# Meeting an acidic, leucine-lined site on a DUF4440 protein

Q: What chemical problem does this site pose?

A: The target is a DUF4440 domain-containing protein from Exiguobacterium. Its site mixes two demands: greasy leucines that want to be covered, and a crowd of acidic side chains that repel negative charge and welcome hydrogen bonds or positive charge. The binder is an antibody Fv, with heavy chain H: and light chain L:. Every structure and effect described here is computed; none comes from an experiment.

Target sequence: MTLENTMHQLQESMLKGDLTQVSHLLSPEFTFIDALGRSFDAETYLDHYVDPENIRWLSRTDDFSYIDHFEDTAIQYSLTEDRFEYGTTQYVGRFRVVSVYRATTEGWKWHFGQLTSLDPS

Starting binder: VH: QVQLQESGPGLVQPSQSLSITCTVSGFSLKAWTIHWVRQSPGKGLEWLGVINSDGKTYYNAAFISRLSISKDNSKSQVFFKMNSLQTNDTAIYFCVRESLVLKVLYYWGQGTLVTVSA VL: DVLMTQTPLSLPVSLGDQASISCRSSQTLLDSDGDNRLEWYLQKPGQSPKLLIYKASNRASGVPDRFSGSGSGTDFTLKISRVEAADLGVYYCFQSVQFPYTFGGGTKLEIK

Here is the predicted structure of the unmutated complex.
């Protein structure tokens, strides 16, 4: 499975809240740092940022993206606009995103992600 | 917050059945696997069985003849039933959520004490 | 069933000591992916067990680096480099390579 297919599957699965499919695309050592500087492992990321019980993703669009590719590692740099529902309220956030992917025998996995908010605080 | 909370009868007489309800919150039960574990002074921690996200169950062979696990995803509840209790079934009973990526017993309920005595 | 034997059953220590706990399985815990399906849990008094180590040697999120797991196949060790009061309680090893999943008998880490 190519890196591009992994990235597409990850985006589609998160928009659908498909916990099982997202879990297959995360590395066991997965780490995520949100815009508030909070750290998440794979399990807590799935709970906080994927599970439809807690969050519903409406859209994610990239304004800019490029990838530095190494043998078994890729670093994606992007600017995104995220739209999501928490409770009954819709939110829009704009972020600079850094993601690291690792190649495995099962395909490419998302290994690390970090958001920096572009919105004024 | 992920939370699992067991609710059981407290006291049960020998030969009767045990019913425990595990009520979950902060996650979509239908997507997750739930295990049952008990803890007794005589045997320590014992794995009893599991219900997968799709509803399939697997039981510890020592308990399979008297144990039933089921769930209702719409109510966010997992049900544990064990028949023919004896005094050595006195234990704290836990429901436990298995992690999706690592497949380990990660989130434990607080447990409910069940005492079997006349 | 896979028998999990922990030693010692009780481990008295002074704070700041190094502690070492052994877990031996009656069968290999290597799964088809080559991972040791061996976990370590700590249960503090009045609390539920909490995951410390997964796949024999990986610390769970938030677990201090003074905890380390090692071993493969049938012999496993948990080490605590400097025991703190928060580390006191009962340690359990656990296998999830085959049903029924089984725990070790526990090791109580307590003050001398």

Numbering runs sequentially along each chain. On the target, Leu19, Leu26 and Leu46 supply the grease, while Asp41, Glu43, Asp47, Asp51 and Glu53 supply the charge. The baseline is the best design so far, and each trial is compared with it.

## Trial 1

Q: Tell me whether the variant with H:Asn52 to Asp, H:Glu98 to Gln, L:Asn58 to Thr and L:Phe99 to Leu gains or loses affinity for the target.

A: It gains affinity, by prediction, and becomes the baseline. H:Asn52 (CDR-H2), L:Asn58 (CDR-L2) and L:Phe99 (CDR-L3) have no steady target contact before or after. H:Glu98, in CDR-H3, has none either, but as Gln it comes within light touch of target Glu43. Elsewhere, the H:Ser28 side chain gains a hydrogen bond to the backbone of target Glu53. Perhaps removing a negative charge near the acids helps, but the four swaps cannot be separated.

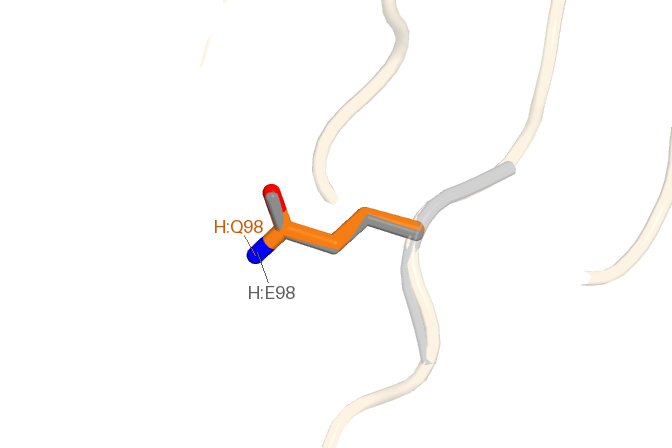
Close-up of H:Glu98 to Gln, old side chain gray and new one orange, with no target residue (blue) near enough to be drawn. Throughout, dashed lines are the polar contacts of just the one model drawn; the text follows the consensus of the predictions, so the two can differ.

## Trial 2

Q: True or false: compared with the baseline, H:Ser99 to Phe with H:Tyr107 to Phe changes binding to the target very little.

A: False; binding is predicted to deteriorate badly, and the baseline stays. Both residues sit in CDR-H3. H:Ser99 packs against target Glu43, and H:Tyr107 lightly touches target Glu43, Thr44 and Asp47. The variant gives no trustworthy bound model, so its new contacts are unknown. A likely reason is size: Phe is far bulkier than Ser, and greasy beside an acid.

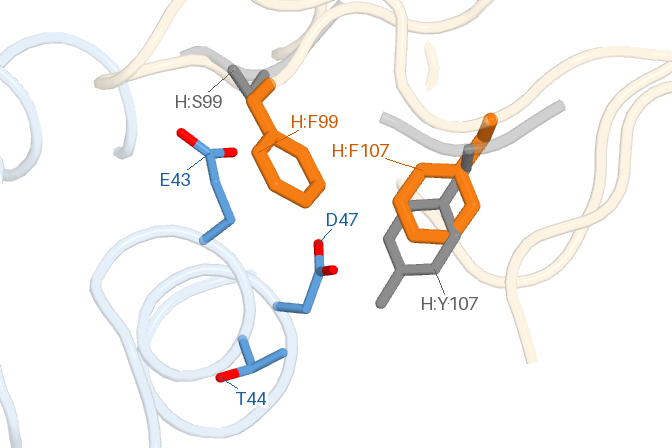
Close-up of H:Ser99 to Phe and H:Tyr107 to Phe, with target Glu43, Thr44 and Asp47.

## Trial 3

Q: Could H:Ser99 to Gly, H:Leu102 to Ile and H:Tyr107 to Phe together boost the binder's avidity for the target?

A: Yes, they are predicted to boost binding, and this variant becomes the baseline. All three are in CDR-H3. H:Gly99 only grazes target Glu43, where Ser had packed. H:Ile102 still packs on target Pro28, as Leu did, and its backbone now hydrogen-bonds to target Glu43. H:Phe107 keeps light contact with target Thr44 and Asp47. Hydrogen bonds from H:Ser28 to target Glu53 and from H:Trp32 to target Asp51 disappear, so the contacts explain the gain only partly.

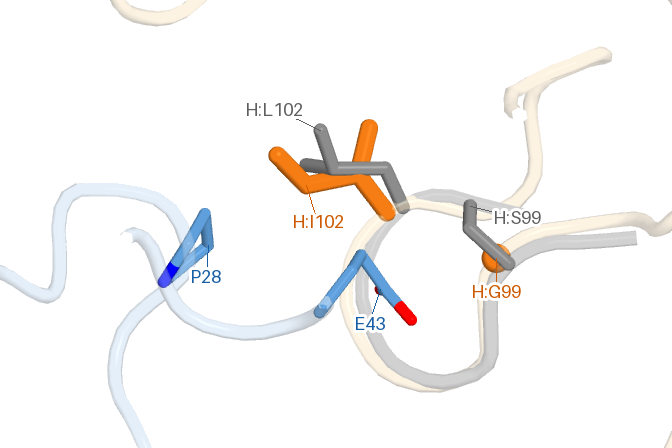
Close-up of H:Leu102 to Ile and H:Ser99 to Gly, with target Pro28 and Glu43.

## Trial 4

Q: True or false: H:Gly26 to Ser, H:Gly99 to Thr, H:Leu100 to Val and H:Ile102 to Asn make the binder a weaker binder of the target.

A: True; a large loss is predicted, and the baseline stays. H:Gly26, in CDR-H1, gives a backbone hydrogen bond to target Asn54. In CDR-H3, H:Leu100 packs on target Leu19 and Leu46, and H:Ile102 on target Pro28. No reliable pose emerges for the variant. Polar Asn is probably a poor stand-in for Ile against proline, but four swaps at once hide the main culprit.

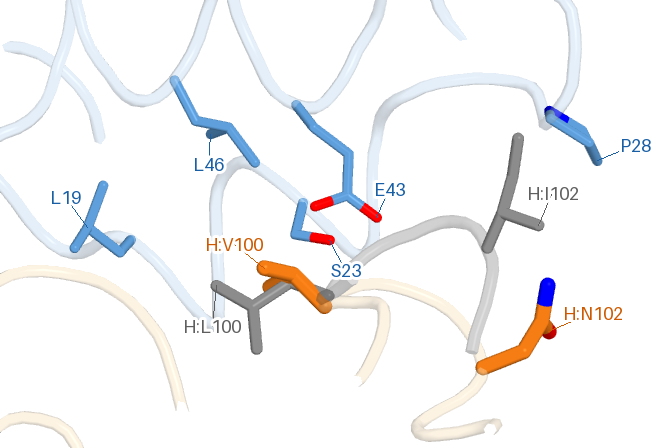
Close-up of H:Leu100 to Val and H:Ile102 to Asn, with target Leu19, Ser23, Pro28, Glu43 and Leu46.

## Trial 5

Q: Is it true, as my colleague thinks, that the variant with H:Phe107 to Tyr, L:Val97 to Leu and L:Leu99 to Lys binds the target more poorly than the baseline?

A: No, binding is predicted to be comparable, and the baseline stays. At H:107, Phe and Tyr make the same light contact with target Thr44 and Asp47. The two CDR-L3 positions have no steady target contact with either residue. Swaps at the margin of the interface plausibly have little to change.

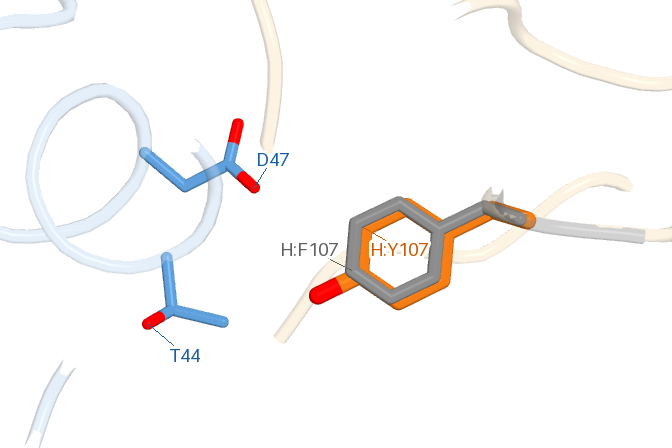
Close-up of H:Phe107 to Tyr, with target Thr44 and Asp47.

## Trial 6

Q: Tell me whether H:Gly99 to Arg with H:Ile102 to Thr gains or loses affinity for the target.

A: It loses affinity heavily, by prediction, so the baseline stays. H:Gly99 merely grazes target Glu43, while H:Ile102 packs on target Pro28 and hydrogen-bonds through its backbone to target Glu43. The variant cannot be placed with confidence. Arg has a charge that should suit Glu43, so its bulk at a glycine position may be the trouble, though Thr102 could share the blame.

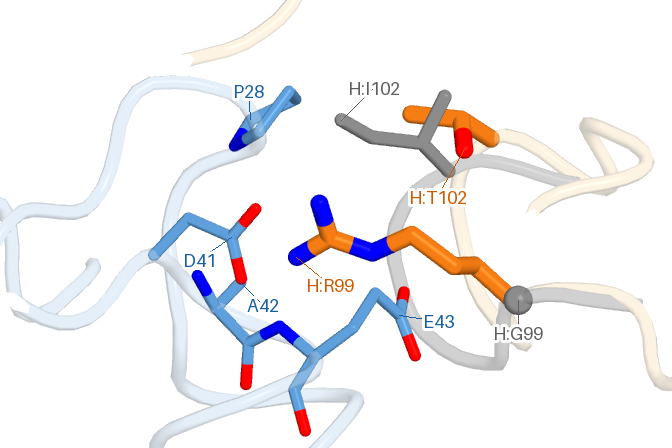
Close-up of H:Gly99 to Arg and H:Ile102 to Thr, laid onto the earlier design's pose, with target Pro28, Asp41, Ala42 and Glu43.

## Trial 7

Q: True or false: H:Phe27 to Arg with L:Tyr54 to Phe changes binding to the target very little.

A: False; binding is predicted to deteriorate, and the baseline stays. H:Phe27, in CDR-H1, lightly touches target Asp47, Asp51 and Glu53; Arg forms a salt bridge with Asp51. L:Tyr54, a framework residue, goes from a light touch on target Pro28 to packing there as Phe. Yet the hydrogen bonds of H:Gly26 to target Asn54 and of H:Ser28 to target Asp51 vanish. The new salt bridge probably does not repay those losses.

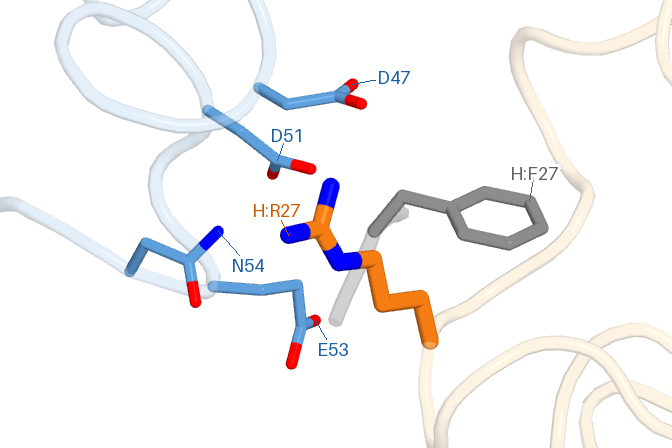
Close-up of H:Phe27 to Arg, with target Asp47, Asp51, Glu53 and Asn54.

## Trial 8

Q: Could H:Gly99 to Ser, H:Ile102 to Leu, H:Phe107 to Tyr and L:Asp33 to Lys boost binding to the target?

A: No, they are predicted to reduce it greatly, and the baseline stays. H:Ser99 packs on target Glu43, H:Leu102 keeps its hold on target Pro28 but loses the backbone hydrogen bond to Glu43, and H:Tyr107 still touches lightly. L:Lys33, in CDR-L1, gains a salt bridge with target Glu106. H:Val101 loses its packing on target Leu26 and its backbone hydrogen bond to Glu43. With contacts both won and lost, they do not account for so large a drop.

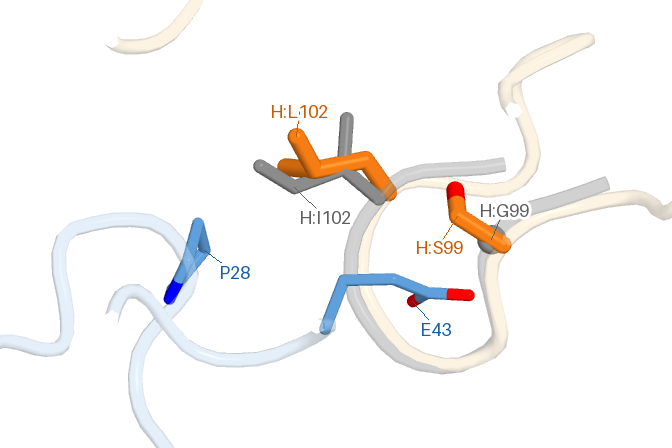
Close-up of H:Ile102 to Leu and H:Gly99 to Ser, with target Pro28 and Glu43.

## Trial 9

Q: True or false: H:Ser28 to Gly with H:Leu100 to Val makes a weaker binder of the target.

A: True; it is predicted to become much weaker, and the baseline stays. H:Gly28 keeps the backbone hydrogen bond to target Asp51 but has no side chain to make the second one. H:Val100 keeps its backbone bond to target Glu43, yet trades packing on target Leu19 and Leu46 for packing on Ser23. Val is smaller than Leu, which may be why it covers the leucines less well. Either swap could carry the loss.

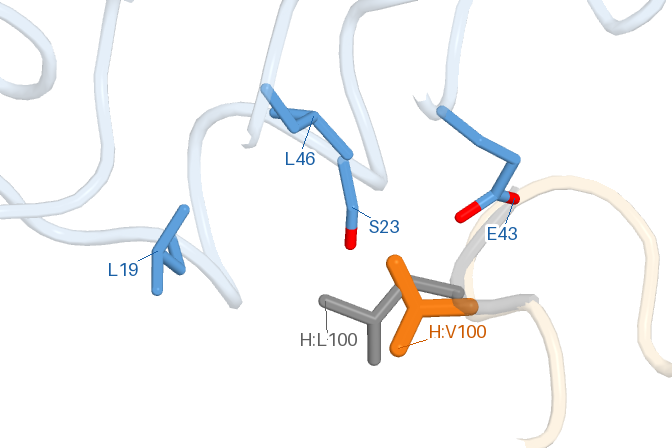
Close-up of H:Leu100 to Val, with target Leu19, Ser23, Glu43 and Leu46.

## Trial 10

Q: Does the variant with H:Ile102 to Arg, H:Tyr106 to Asp, H:Phe107 to Tyr and L:Gln98 to Asn bind the target more poorly than the baseline, as my colleague thinks?

A: Yes, your colleague is right, as far as prediction goes, and the baseline stays. H:Arg102 gives up target Pro28 for a salt bridge with target Asp41 and packing on Glu43. H:Tyr106, in CDR-H3, had hydrogen-bonded to Asp41 and packed on Glu43; Asp there places like charge beside Glu43. That repulsion is a reasonable suspect. H:107 and L:98 (CDR-L3) change nothing visible.

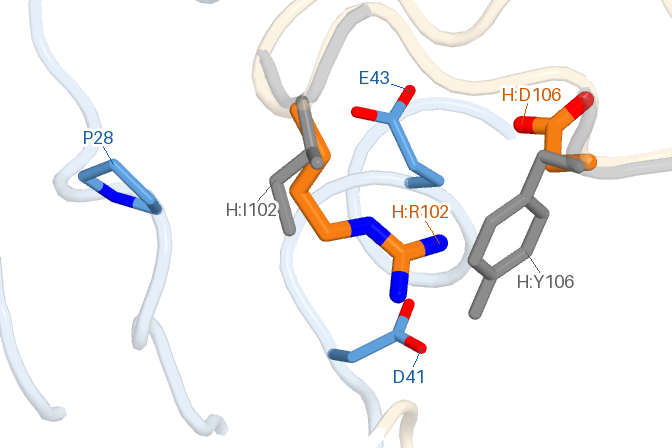
Close-up of H:Ile102 to Arg and H:Tyr106 to Asp, with target Pro28, Asp41 and Glu43.

## Trial 11

Q: Tell me whether H:Gly99 to Arg with H:Leu100 to Ser gains or loses affinity for the target.

A: It loses a great deal of affinity, by prediction, and the baseline stays. H:Leu100 covers target Leu19 and Leu46, while H:Gly99 just brushes Glu43. The modelled complex is too uncertain to read new contacts from. Ser is small and polar, so it probably cannot replace Leu among leucines, but Arg99 is not cleared.

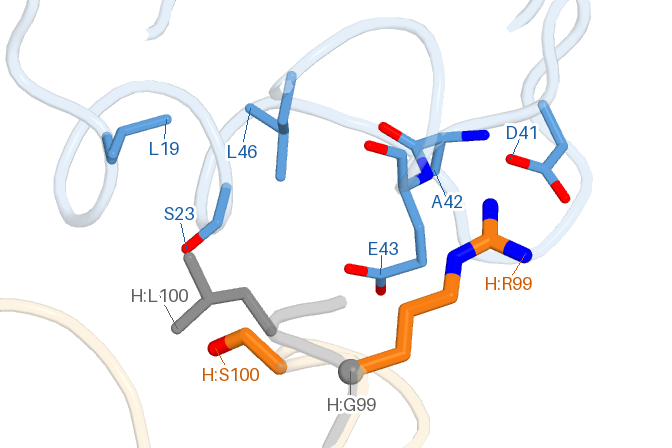
Close-up of H:Leu100 to Ser and H:Gly99 to Arg, laid onto the earlier design's pose, with target Leu19, Ser23, Asp41, Ala42, Glu43 and Leu46.

## Trial 12

Q: True or false: H:Gln98 to Glu, H:Gly99 to Ala and H:Ile102 to Arg change binding to the target very little.

A: False; a severe deterioration is predicted, and the baseline stays. H:Gln98 has no steady contact, H:Gly99 grazes target Glu43, and H:Ile102 packs on target Pro28. The variant yields no dependable pose. Glu98 returns a negative charge near the acids, which may hurt, but the starting design carries it too, so it is unlikely to be the whole story.

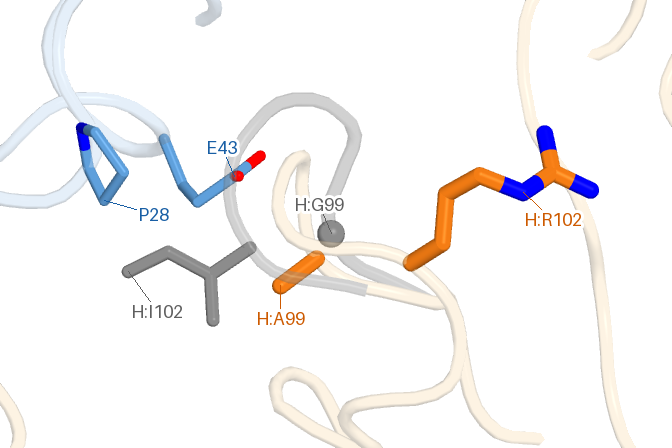
Close-up of H:Ile102 to Arg and H:Gly99 to Ala, laid onto the earlier design's pose, with target Pro28 and Glu43.

## Trial 13

Q: Could H:Val101 to Tyr, H:Tyr106 to Arg and L:Ser61 to Leu boost binding to the target?

A: No, they are predicted to cut it sharply, and the baseline stays. H:Val101, in CDR-H3, packs on target Ser23, Leu26 and Ala42. H:Tyr106 hydrogen-bonds to target Asp41, and L:Ser61, in CDR-L2, packs on that same Asp41. The model finds no convincing arrangement for the variant. Tyr may simply be too large for the place Val fills, though the other swaps remain possible causes.

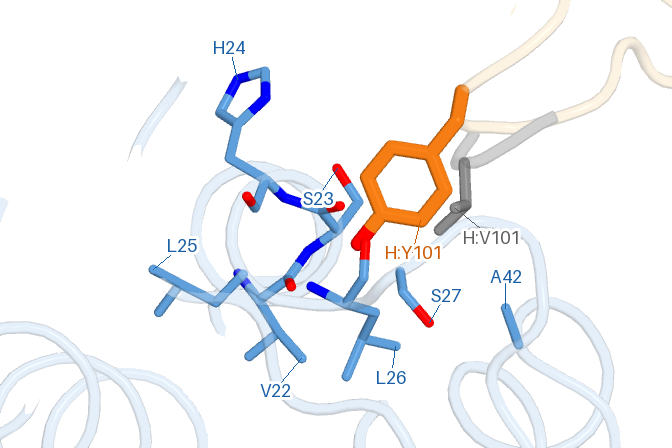
Close-up of H:Val101 to Tyr, laid onto the earlier design's pose, with target Val22, Ser23, His24, Leu25, Leu26, Ser27 and Ala42.

## Trial 14

Q: True or false: H:Ser28 to Asp with H:Leu100 to Asn makes a weaker binder of the target.

A: True; it is predicted to be far weaker, and the baseline stays. The binder settles in a different pose. H:Asp28 loses both hydrogen bonds to target Asp51 and has no steady contact, while H:Asn100 meets target Thr61, Asp63 and Glu81 instead of the leucines. Asp facing Asp51 would bring like charges together, a plausible push away from the original site, but Asn100 may contribute as well.

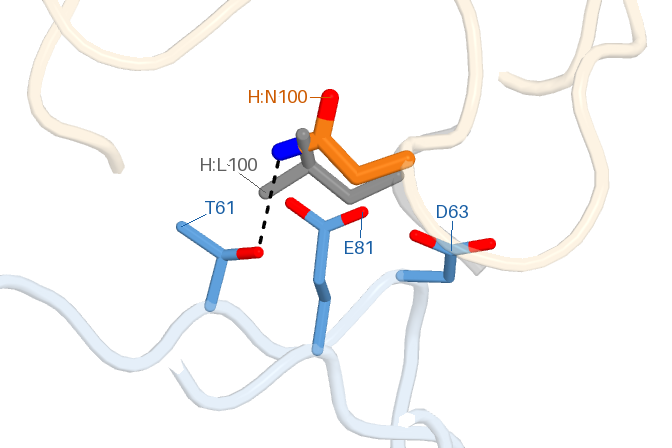
Close-up of H:Leu100 to Asn, the old binder laid onto the new pose, with target Thr61, Asp63 and Glu81.

## Trial 15

Q: Does the variant with H:Trp32 to Tyr and H:Tyr58 to Asp bind the target more poorly than the baseline?

A: No, it is predicted to bind much more strongly, and it becomes the baseline. H:Trp32, in CDR-H1, packs on target Leu19 and Leu46. Tyr keeps Leu19, gives up Leu46 and adds a hydrogen bond to target Asp47. H:Arg97 also gains a salt bridge with target Glu43. H:58, in CDR-H2, has no steady contact either way. Tyr probably suits a site that is both greasy and acidic, being aromatic yet polar at its tip, but the pair was not split.

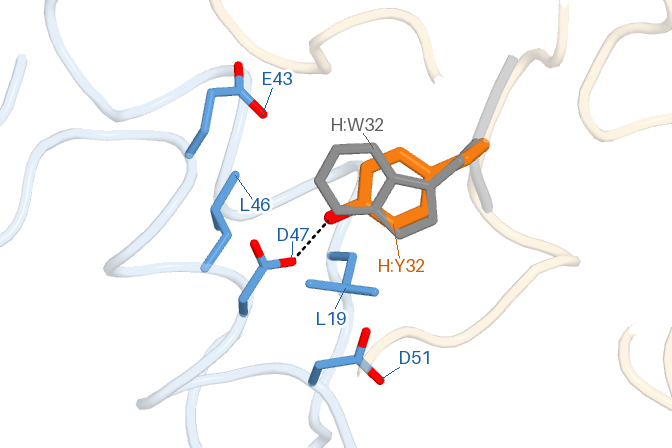
Close-up of H:Trp32 to Tyr, with target Leu19, Glu43, Leu46, Asp47 and Asp51.

## Trial 16

Q: Tell me whether H:Ser28 to Tyr, H:Ile102 to Lys, H:Tyr106 to Lys and L:Ser61 to Asn gain or lose affinity for the target.

A: They lose it, with a large predicted drop, and the baseline stays. The swaps put at risk H:Ser28's two hydrogen bonds to target Asp51, H:Ile102's packing on target Pro28, and the contacts of H:Tyr106 and L:Ser61 with target Asp41. No pose can be trusted for the variant. Bulky Tyr in place of small Ser28 may be one cause; the two Lys swaps show at least that added positive charge is no guarantee.

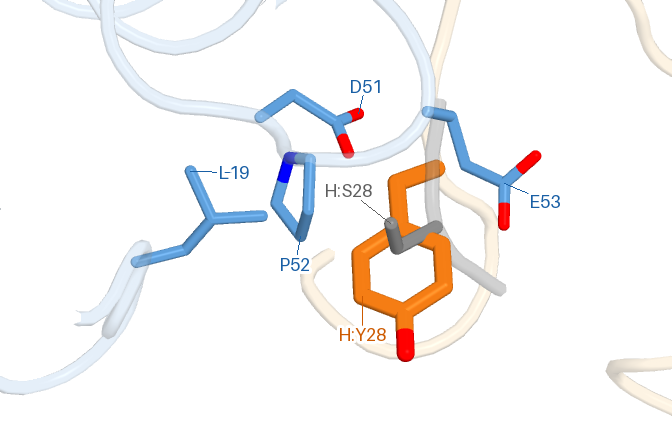
Close-up of H:Ser28 to Tyr, with target Leu19, Asp51, Pro52 and Glu53.

## Trial 17

Q: True or false: H:Ser28 to Tyr, H:Arg97 to Gln, H:Ile102 to Leu and L:Ser61 to Asn change binding to the target very little.

A: False; binding is predicted to deteriorate greatly, and the baseline stays. H:Arg97, in CDR-H3, forms salt bridges with target Glu43 and Asp47. Gln has no charge and cannot form them, a likely part of the loss. The other three positions lose residues that touch target Asp51, Pro28 and Asp41. Again the variant has no reliable pose, so the shares cannot be divided.

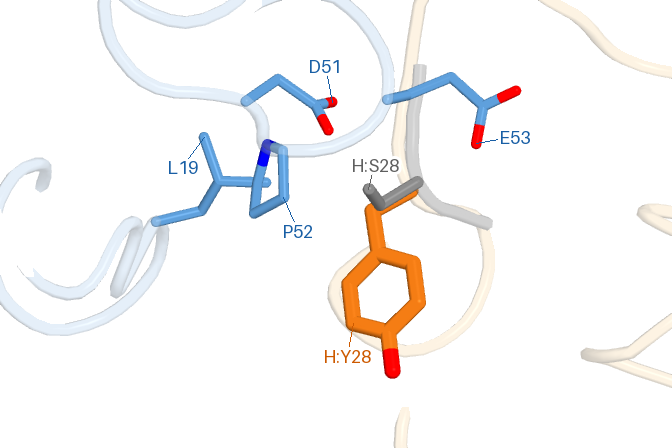
Close-up of H:Ser28 to Tyr, laid onto the earlier design's pose, with target Leu19, Asp51, Pro52 and Glu53.

## The overall best

Q: Which design comes out ahead?

A: The variant from trial 15, which is predicted to bind far better than the start and has a confidently modelled interface.

Final binder: VH: QVQLQESGPGLVQPSQSLSITCTVSGFSLKAYTIHWVRQSPGKGLEWLGVIDSDGKTDYNAAFISRLSISKDNSKSQVFFKMNSLQTNDTAIYFCVRQGLVIKVLYFWGQGTLVTVSA VL: DVLMTQTPLSLPVSLGDQASISCRSSQTLLDSDGDNRLEWYLQKPGQSPKLLIYKASTRASGVPDRFSGSGSGTDFTLKISRVEAADLGVYYCFQSVQLPYTFGGGTKLEIK

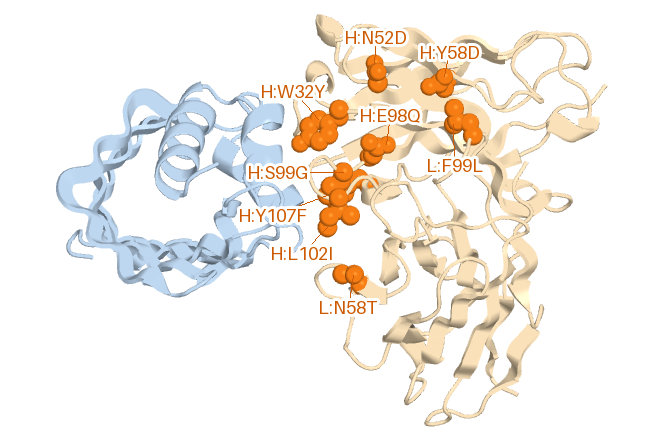
The whole final complex, target pale blue and binder pale orange, with side chains that differ from the start as orange spheres.

## What this target wants from a binder

Q: Which positions carry the interface, and what does each need?

A: The heavy chain does most of the work. In CDR-H3, the predictions favor Leu at H:100 to cover target Leu19, Ser23 and Leu46; Val, Ser and Asn all appear only in much weaker variants. They favor compact, greasy Val at H:101, Ile at H:102 against target Pro28, and Arg at H:97 to pair with target Glu43 and Asp47. Tyr at H:106 serves target Asp41 and Glu43. In CDR-H1, they favor Ser at H:28 for target Asp51 and Tyr at H:32 for Leu19 and Asp47. L:Ser61 adds a small contact on Asp41.

Q: What should be avoided?

A: Side chains at H:99, where Gly is favored and every later replacement comes with a large predicted loss; negative charge at H:28 or H:106; and bulk at H:28. Extra positive charge is not a cure by itself, as H:27 suggests. H:107 tolerates Phe or Tyr. Nearly all these swaps were tried in groups, so each lesson is a lean, not a proof.